The target is the gliding motility protein GldC from Bacteroidota.

Target sequence: MAEDISEIRINVTLDSDKIPSKITWSASDKGPDSKSEAKAILLSLFDVEQKDTLKIDLWTKEMQVNEMDRFFYNTLRALADTYVRATGNEKLAGAMQQFAAYFGEQSEVLKKETKS

Starting binder sequence: NVSPEEKRRQQRIMDAYSRYIRRGAARVEAAARRVDSPDLVVASLLLASVANHLWEMRLAHERGDARSFRGHSRGLRGAARDFEKYIRIVEAQ

Co-folded model of the target and the binder:
């Protein structure tokens, strides 16, 4: 039986100053016009040969500070959840969640959400 | 707010990073004429990350935000270190 391959494609358009002007992505979708647009990407790959993490983090000029704060806040929480599911290390994941809460308060993401 | 002397220092730093990016783009372009390699794509995107940080440094400079300027300068240097790693791999091919 053939292997089942899933694809995620990320396209980054660069302007003349090499700054990302547009980021689109799609996944194993054979339909036309199935692309989605993003203002930022945080990509982490644990490279087999290098035995280390390659980070490729990009954002467009349209990304706002409040959007960046929300993006990082949600990412920090998601990383803690992934870590406990992957390792079972509840102590470290709990510490990660505590920092995420601190981040949300200091960046005012949580203040804006609780006031609404 | 930053002093006029600090403003001039920041401008010299940004000019140096602008030249670095221009030279890096030329390295990517030259390599692209020789090889078709996934490492080249990685190098190109890491240079884009360098450029992201420089853009933010320019915004911080315009508004007098020295803390943001320094933070993005650190991020820029990190991205540049990774860029050098991958572009050198490609150039050695």
């Amino acid at each position: 039986m053939a292997e089942d391959i899933s694809e995620i494609r990320i396209n980054v358009t660069l302007d003349s100053d090499k700054i990302p002007s547009k980021i689109t992505w799609s996944a194993s979708d054979k339909g036309p016009d199935s692309k989605s647009e993003a203002k930022a990407i945080l990509l982490s790959l644990f490279d087999v040969e290098q035995k280390d993490t390659l980070k490729i983090d990009l954002w467009t000029k349209e990304m706002q500070v409040n959007e960046m704060d929300r993006f990082f806040y949600n990412t920090l929480r998601a990383l803690a959840d992934t870590y406990v599911r992957a390792t079972g290390n509840e102590k470290l994941a709990g510490a990660m969640q505590q920092f995420a809460a601190y981040f949300g308060e200091q960046s005012e993401v949580l203040k804006k959400e609780t006031k609404s | 707010n930053v002093s006029p002397e600090e403003k001039r220092r920041q401008q010299r730093i940004m000019d140096a990073y602008s030249r670095y990016i221009r030279r890096g783009a030329a390295r990517v372009e030259a390599a692209a004429r020789r090889v078709d390699s996934p490492d080249l794509v990685v190098a190109s995107l890491l240079l884009a990350s360098v450029a992201n940080h420089l853009w933010e440094m320019r915004l911080a400079h315009e508004r007098g935000d020295a803390r943001s300027f320094r933070g993005h300068s650190r991020g820029l240097r990190g991205a540049a270190r990774d860029f050098e790693k991958y572009i050198r791999i490609v150039e050695a091919q």

Every structure and outcome here is a model's prediction, and none has been checked by experiment.

## Positions 51 and 56

The starting binder is our baseline. Its Ala51 rests against the target's Lys18 and Ile19, while its Glu56 touches and hydrogen-bonds to the target's Trp59. Is Ala51Arg + Glu56Leu affinity-enhancing, affinity-reducing or neutral?

Strongly affinity-reducing, by prediction. No reliable complex emerges. Arginine may crowd the loop and repel the target's Lys18, and leucine cannot make glutamate's hydrogen bond.

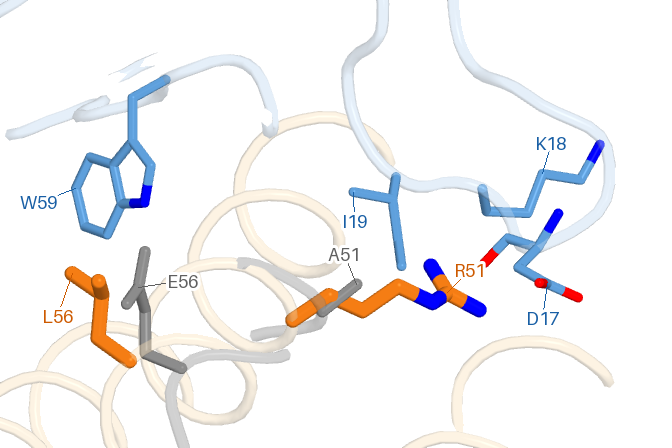
Ala51Arg + Glu56Leu near target Lys18, Ile19 and Trp59, with old side chains gray, new ones orange and target residues blue. Each close-up shows one of several predicted models, with close polar atoms joined by dashes; the text counts only contacts that most of the models share.

## Positions 49, 51 and 86

The binder's Ser49 hydrogen-bonds to the backbone of target Asp57, Ala51 meets the Lys18 loop, and Tyr86 bonds to target Gln50 and touches Leu54. How does predicted affinity change with Ser49Glu + Ala51Val + Tyr86Glu?

It falls steeply. The binder's placement becomes uncertain. Perhaps Glu49 repels the target's Asp57, or branched valine is too wide for the loop.

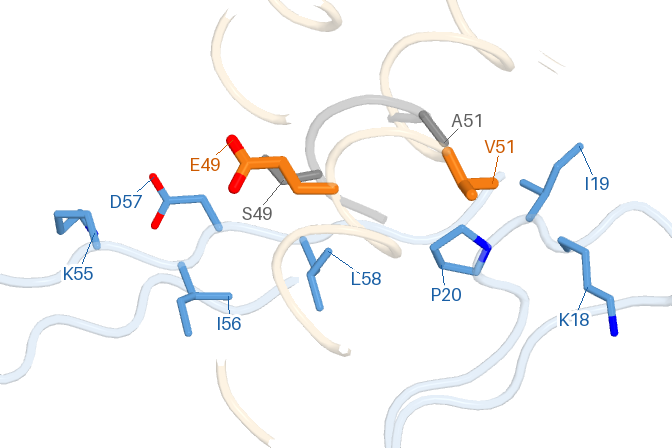
Ser49Glu + Ala51Val near target Lys18, Ile19 and Asp57.

## Positions 51, 53 and 85

Besides Ala51 at the loop, the binder has His53 against target Trp59 and Lys85 bonded to target Gln50. Is Ala51Ser + His53Asp + Lys85Met a gain, a loss or neutral for binding?

A large predicted loss. Ser51 keeps its neighbors and even adds a hydrogen bond to the backbone of target Asp17. But Asp53 only grazes Trp59, and Met85 has no lasting partner. Aspartate's charge may sit poorly beside the aromatic ring.

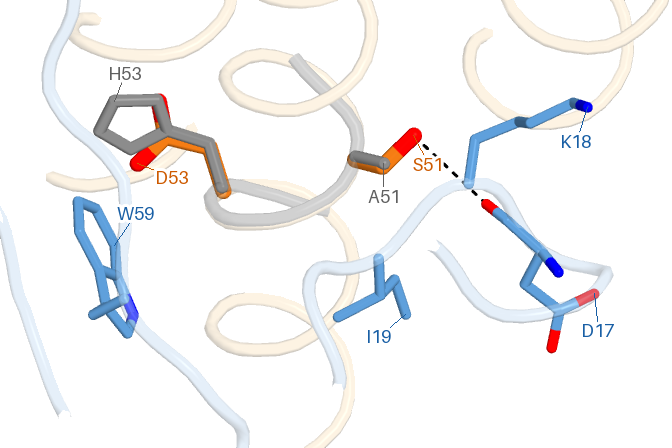
Ala51Ser + His53Asp near target Asp17, Lys18, Ile19 and Trp59.

## Positions 44, 55 and 86

The binder's Ser44 brushes target Leu14, Trp55 lies against target Ile19 and Lys61, and Tyr86 meets target Gln50 and Leu54. What does Ser44Val + Trp55Tyr + Tyr86Lys do to the strength of the complex?

Nothing notable is predicted, so the baseline stays. Val44 remains marginal and Tyr55 keeps tryptophan's partners, suggesting that another aromatic ring can serve. Lys86 disengages, and the binder's Ala25 and Lys85 lose target Lys18 and Gln50, respectively. The bonds to Gln50 look dispensable.

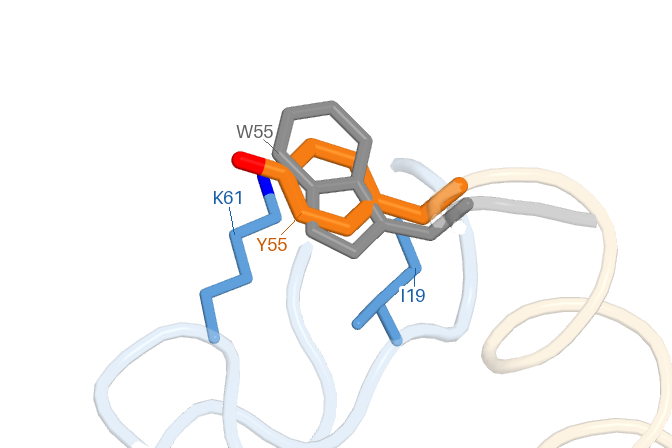
Trp55Tyr beside target Ile19 and Lys61.

## Positions 42 and 76

The binder's Val42 touches target Leu54, while Leu76 has no regular target partner. Would it bind better or worse after Val42Ile + Leu76Phe?

Neither: binding is expected to be similar, and the baseline stands. Ile42 still meets Leu54, and Phe76 stays uninvolved. Isoleucine probably fits because it preserves valine's branched, nonpolar character.

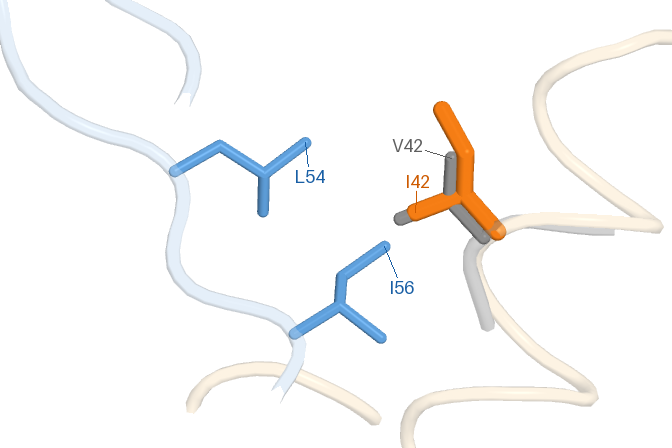
Val42Ile near target Leu54 and Ile56.

## Positions 44 and 45

Next to the lightly engaged Ser44, the binder's Leu45 nestles against target Val12 and Ile56. Does Ser44Ala + Leu45Phe enhance affinity, reduce it or leave it alone?

It reduces predicted affinity. Ala44 loses the faint touch on target Leu14, while Phe45 retains leucine's partners. The contacts explain little, though a rigid ring may fit these strands less well.

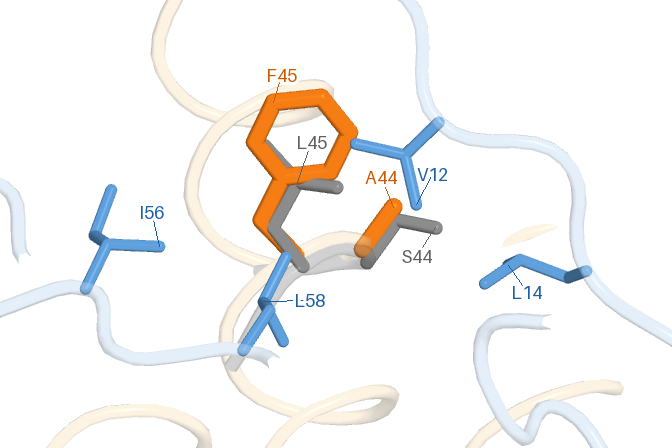
Ser44Ala + Leu45Phe near target Val12, Leu14 and Ile56.

## Positions 52 and 86

The binder's Asn52 touches target Pro20 and Trp59 and hydrogen-bonds to the latter's backbone; Tyr86 meets target Gln50 and Leu54. Where does predicted affinity go with Asn52Gln + Tyr86Leu?

Sharply down. Gln52 bonds to the backbones of target Asp57 and Trp59 and lies against Leu58 and Trp59, while Leu86 disengages. The binder's Val42 gains target Ile56, but Ser49 loses its backbone bond and Glu56 its packing against Trp59. The longer amide may disturb its neighbors' fit.

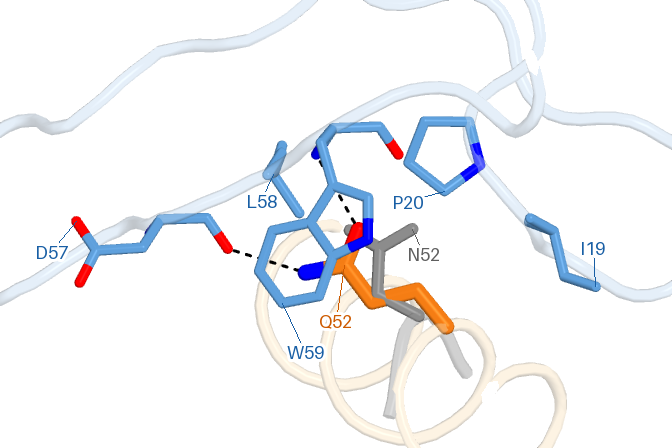
Asn52Gln near target Pro20, Asp57, Leu58 and Trp59.

## Positions 48, 51 and 55

The binder's Ala48 tucks against target Leu14 and Pro20, Ala51 against Lys18 and Ile19, and Trp55 against Ile19 and Lys61. Gain, loss or neutral for Ala48Trp + Ala51Tyr + Trp55Val?

A heavy loss in predicted binding. No convincing arrangement is found. Large rings replacing the alanines probably hold the helix away from the target, while valine offers much less surface than tryptophan.

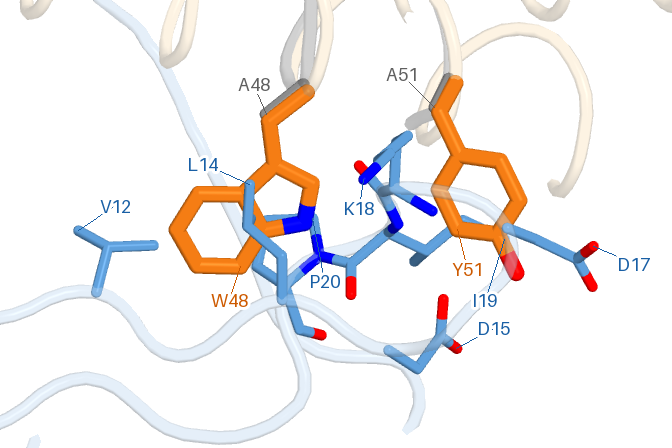
Ala48Trp + Ala51Tyr laid onto the baseline's pose, near target Leu14, Lys18, Ile19 and Pro20.

## Positions 45 and 48

The binder's Leu45 and Ala48 together cover target Val12, Ile56, Leu14 and Pro20. What happens to the complex with Leu45Ala + Ala48Lys?

It is predicted to weaken greatly. The binder finds no dependable position. Alanine would likely leave a hollow in this nonpolar patch, and lysine would push a charge into it.

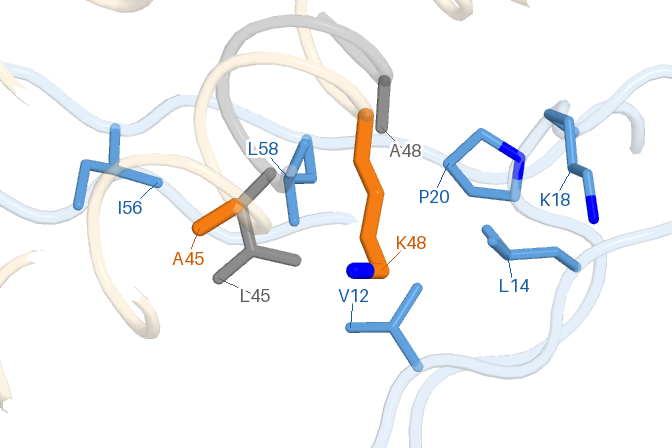
Leu45Ala + Ala48Lys near target Val12, Leu14, Pro20 and Ile56.

## Positions 42 and 44

The binder's Val42 leans on target Leu54, and Ser44 skims target Leu14. Is binding better or worse after Val42Met + Ser44Val?

Worse, the prediction says. Met42 reaches target Ile56 as well as Leu54, and Val44 stays peripheral. Since Ser44Val appeared in a neutral variant, suspicion falls on methionine, whose flexible chain may be costly to fix in place.

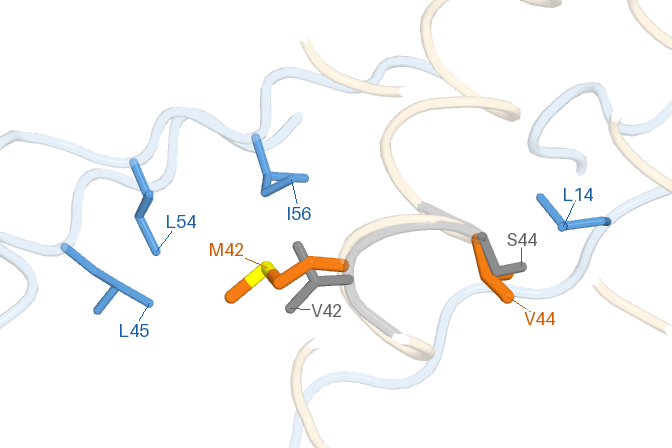
Val42Met + Ser44Val near target Leu14, Leu54 and Ile56.

## Positions 45 and 46

The binder's Leu45 engages target Val12 and Ile56, while Leu46 only skirts target Leu54, Lys55 and Ile56. Is Leu45Val + Leu46Phe enhancing, reducing or neutral for affinity?

Markedly reducing, as modelled. Val45 trades target Val12 for Leu58, and Phe46 settles against Leu54 and Lys55. The binder's Ala25, Ala48 and Ser49 lose target Lys18, Leu14 and Asp57, respectively. Redistributing bulk may seat the helix less evenly.

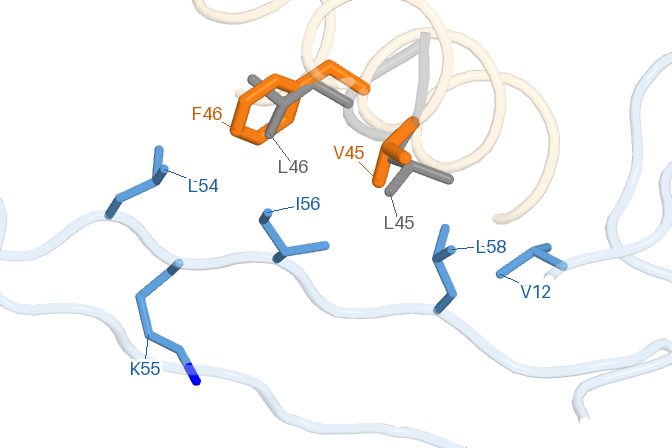
Leu45Val + Leu46Phe near target Val12, Leu54, Lys55, Ile56 and Leu58.

## Positions 53, 86 and 88

The binder's His53 touches target Trp59, Tyr86 meets target Gln50 and Leu54, and Arg88 has no stable target contact. How does predicted affinity respond to His53Thr + Tyr86Lys + Arg88Glu?

It rises, and all three substitutions enter the baseline. Thr53 just brushes Trp59, and neither Lys86 nor Glu88 holds the target. The binder's Val42 gains target Ile56, while Ser49 and Lys85 lose their hydrogen bonds. The contacts do not explain the improvement, and no single substitution can claim it.

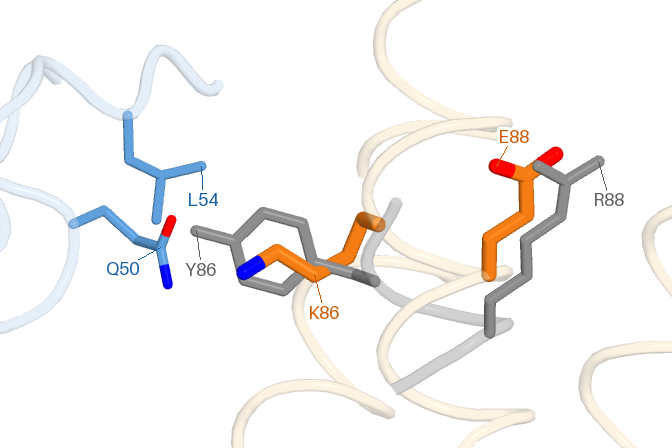
Tyr86Lys + Arg88Glu, with target Gln50 and Leu54.

## Positions 21, 42 and 49

In this baseline, the binder's Ile21 touches target Lys18, Val42 meets target Leu54 and Ile56, and Ser49 grazes target Asp57 and Leu58. Does Ile21Phe + Val42Ala + Ser49Gln bring a gain, a loss or neither?

A substantial loss is predicted. Phe21 keeps Lys18 and Gln49 bonds to Asp57's backbone, but Ala42 hardly reaches its partners. The binder shifts, and its Leu45, Ala48 and Ala51 lose target Leu58, Pro20 and Lys18, respectively. The new bond apparently cannot make up for looser packing.

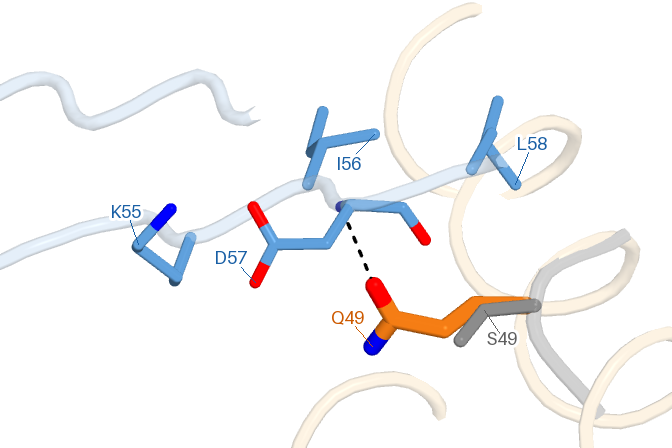
Ser49Gln beside target Asp57 and Leu58.

## Positions 52 and 61

The binder's Asn52 touches target Pro20 and Trp59, bonding to Trp59's backbone, while His61 has no consistent target partner. What does Asn52Ile + His61Tyr do to the complex?

It strengthens the predicted complex, and both substitutions join the baseline. Ile52 gives up the hydrogen bond and fits against target Ile19, Trp59 and Lys61. Tyr61 stays out of contact. Nonpolar packing by isoleucine is the likelier cause, although it is never tried alone.

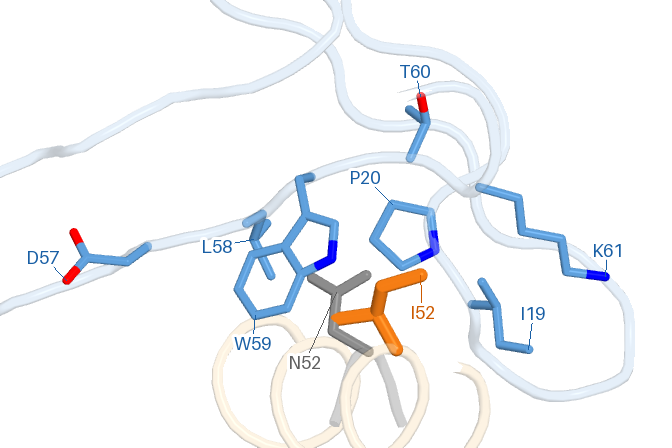
Asn52Ile among target Ile19, Pro20, Trp59 and Lys61.

## Positions 21, 29 and 48

The binder's Ile21 rests on target Lys18, which Glu29 just reaches, and Ala48 meets target Leu14 and Pro20. Would Ile21Arg + Glu29Ala + Ala48Pro bind better or worse?

Much worse, by prediction. Arg21 only skims target Asp17 and Lys18, Ala29 disengages, and Pro48 keeps alanine's partners. The binder's Ala25 loses target Lys18, and Leu45 loses target Val12 and Leu58. Proline may distort the helix, and the charge changes may disfavor Lys18.

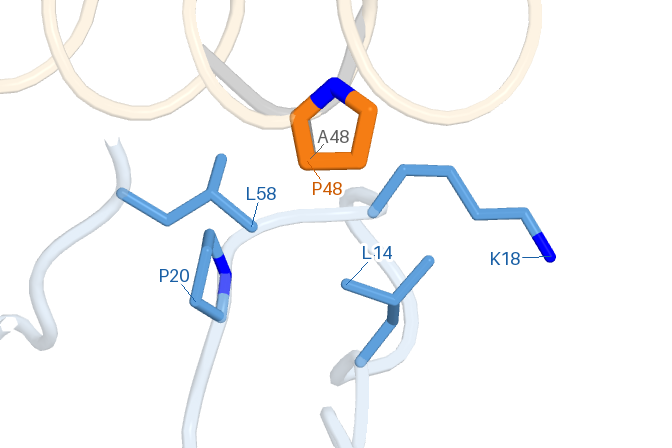
Ala48Pro beside target Leu14 and Pro20.

## Positions 29, 48 and 55

The binder's Glu29 brushes target Lys18, Ala48 faces target Leu14 and Pro20, and Trp55 covers target Ile19 and Lys61. Does Glu29Trp + Ala48Gln + Trp55Glu enhance affinity, reduce it or do neither?

It greatly reduces computed affinity. No trustworthy complex forms. Glutamine is probably too large and polar for alanine's place, and glutamate cannot cover Ile19 as a ring does.

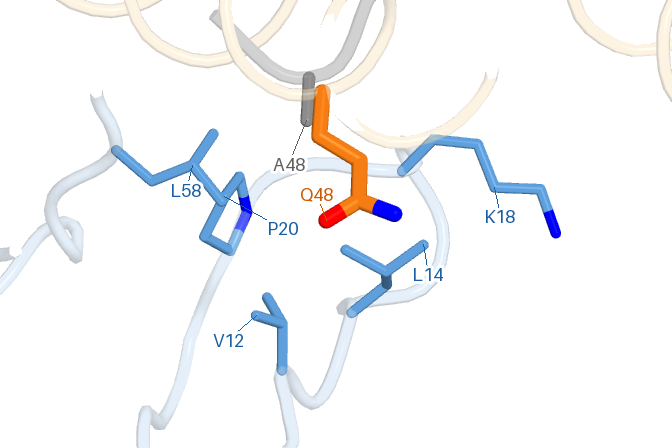
Ala48Gln near target Val12, Leu14 and Pro20.

## Positions 25, 29 and 42

The binder's Ala25 touches target Lys18, Glu29 grazes it, and Val42 sits against target Leu54 and Ile56. Which way does predicted affinity move with Ala25Ile + Glu29Ala + Val42Gln?

Far down. The binding mode is unresolved. Glutamine would bring a polar group to nonpolar partners, while isoleucine may crowd Lys18.

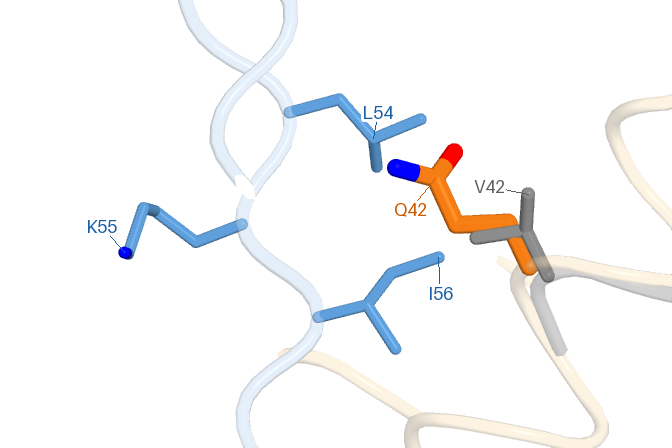
Val42Gln laid onto the baseline's pose, near target Leu54, Lys55 and Ile56.

## Positions 52, 53 and 55

The binder's Ile52 and Trp55 share target Ile19 and Lys61; Ile52 also touches target Trp59, which Thr53 brushes. Is Ile52Tyr + Thr53Phe + Trp55Met a gain, a loss or neutral?

A severe predicted loss. The binder has no credible placement. Two new rings may overfill the space around Trp59, while methionine lacks tryptophan's flat face.

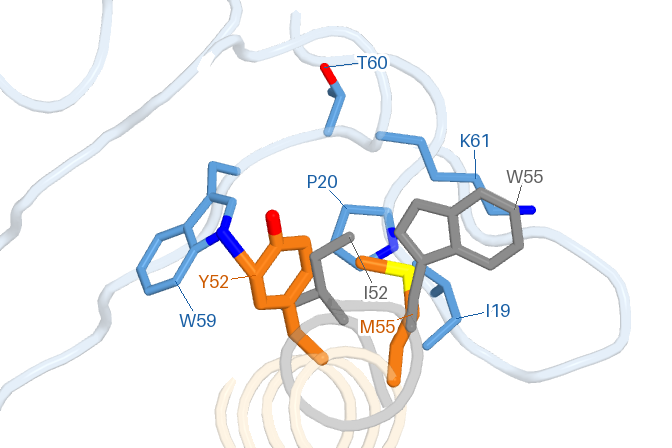
Ile52Tyr + Trp55Met near target Ile19, Trp59 and Lys61.

## Positions 44, 45 and 51

The binder's Ser44 skims target Leu14, Leu45 meets target Val12, Ile56 and Leu58, and Ala51 adjoins target Lys18 and Ile19. What does Ser44Asp + Leu45Arg + Ala51Arg do to the complex's strength?

It weakens it drastically, in the prediction. No well-defined complex remains. Burying charges against a largely nonpolar surface is the probable cost.

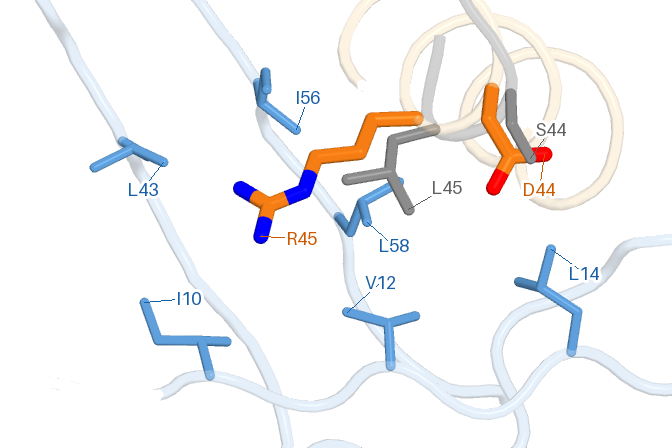
Ser44Asp + Leu45Arg laid onto the baseline's pose, near target Val12, Leu14, Ile56 and Leu58.

## What the target asks of a binder

The best design carries Asn52Ile + His53Thr + His61Tyr + Tyr86Lys + Arg88Glu. It is predicted to bind far better than the start, with a confidently modelled interface.

Its sequence: NVSPEEKRRQQRIMDAYSRYIRRGAARVEAAARRVDSPDLVVASLLLASVAITLWEMRLAYERGDARSFRGHSRGLRGAARDFEKKIEIVEAQ

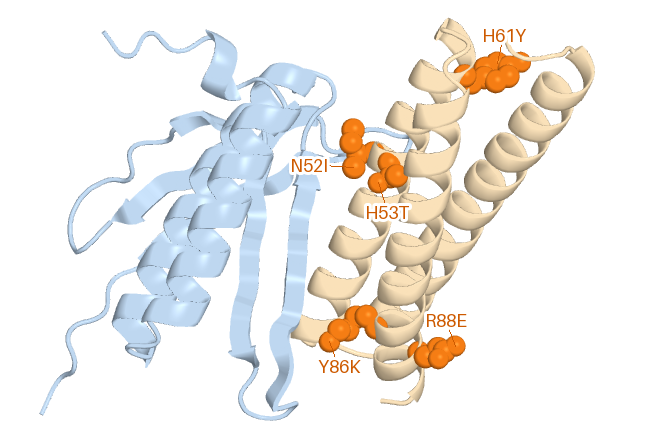
The whole final complex, target pale blue and binder pale orange, with side chains that differ from the start as orange spheres.

Which positions carry this interface? Mostly those on the binder's second helix. The predictions favor valine or isoleucine at 42, against target Leu54 and Ile56, and leucine at 45, against Val12, Ile56 and Leu58. They favor alanine at 48 and 51, close to target Leu14, Lys18, Ile19 and Pro20. Isoleucine at 52 and an aromatic ring at 55 suit target Ile19 and Lys61. The binder's Glu56 retains its hydrogen bond to target Trp59, and Ile21 and Ala25, on the first helix, flank target Lys18.

And what should a binder avoid? Although substitutions are always tried in combination, the predictions argue against bulk at 48 and 51, proline within the helix, polar or charged groups at 42 and 45, and shrinking those two side chains. They also disfavor buying extra hydrogen bonds at the expense of close nonpolar fit.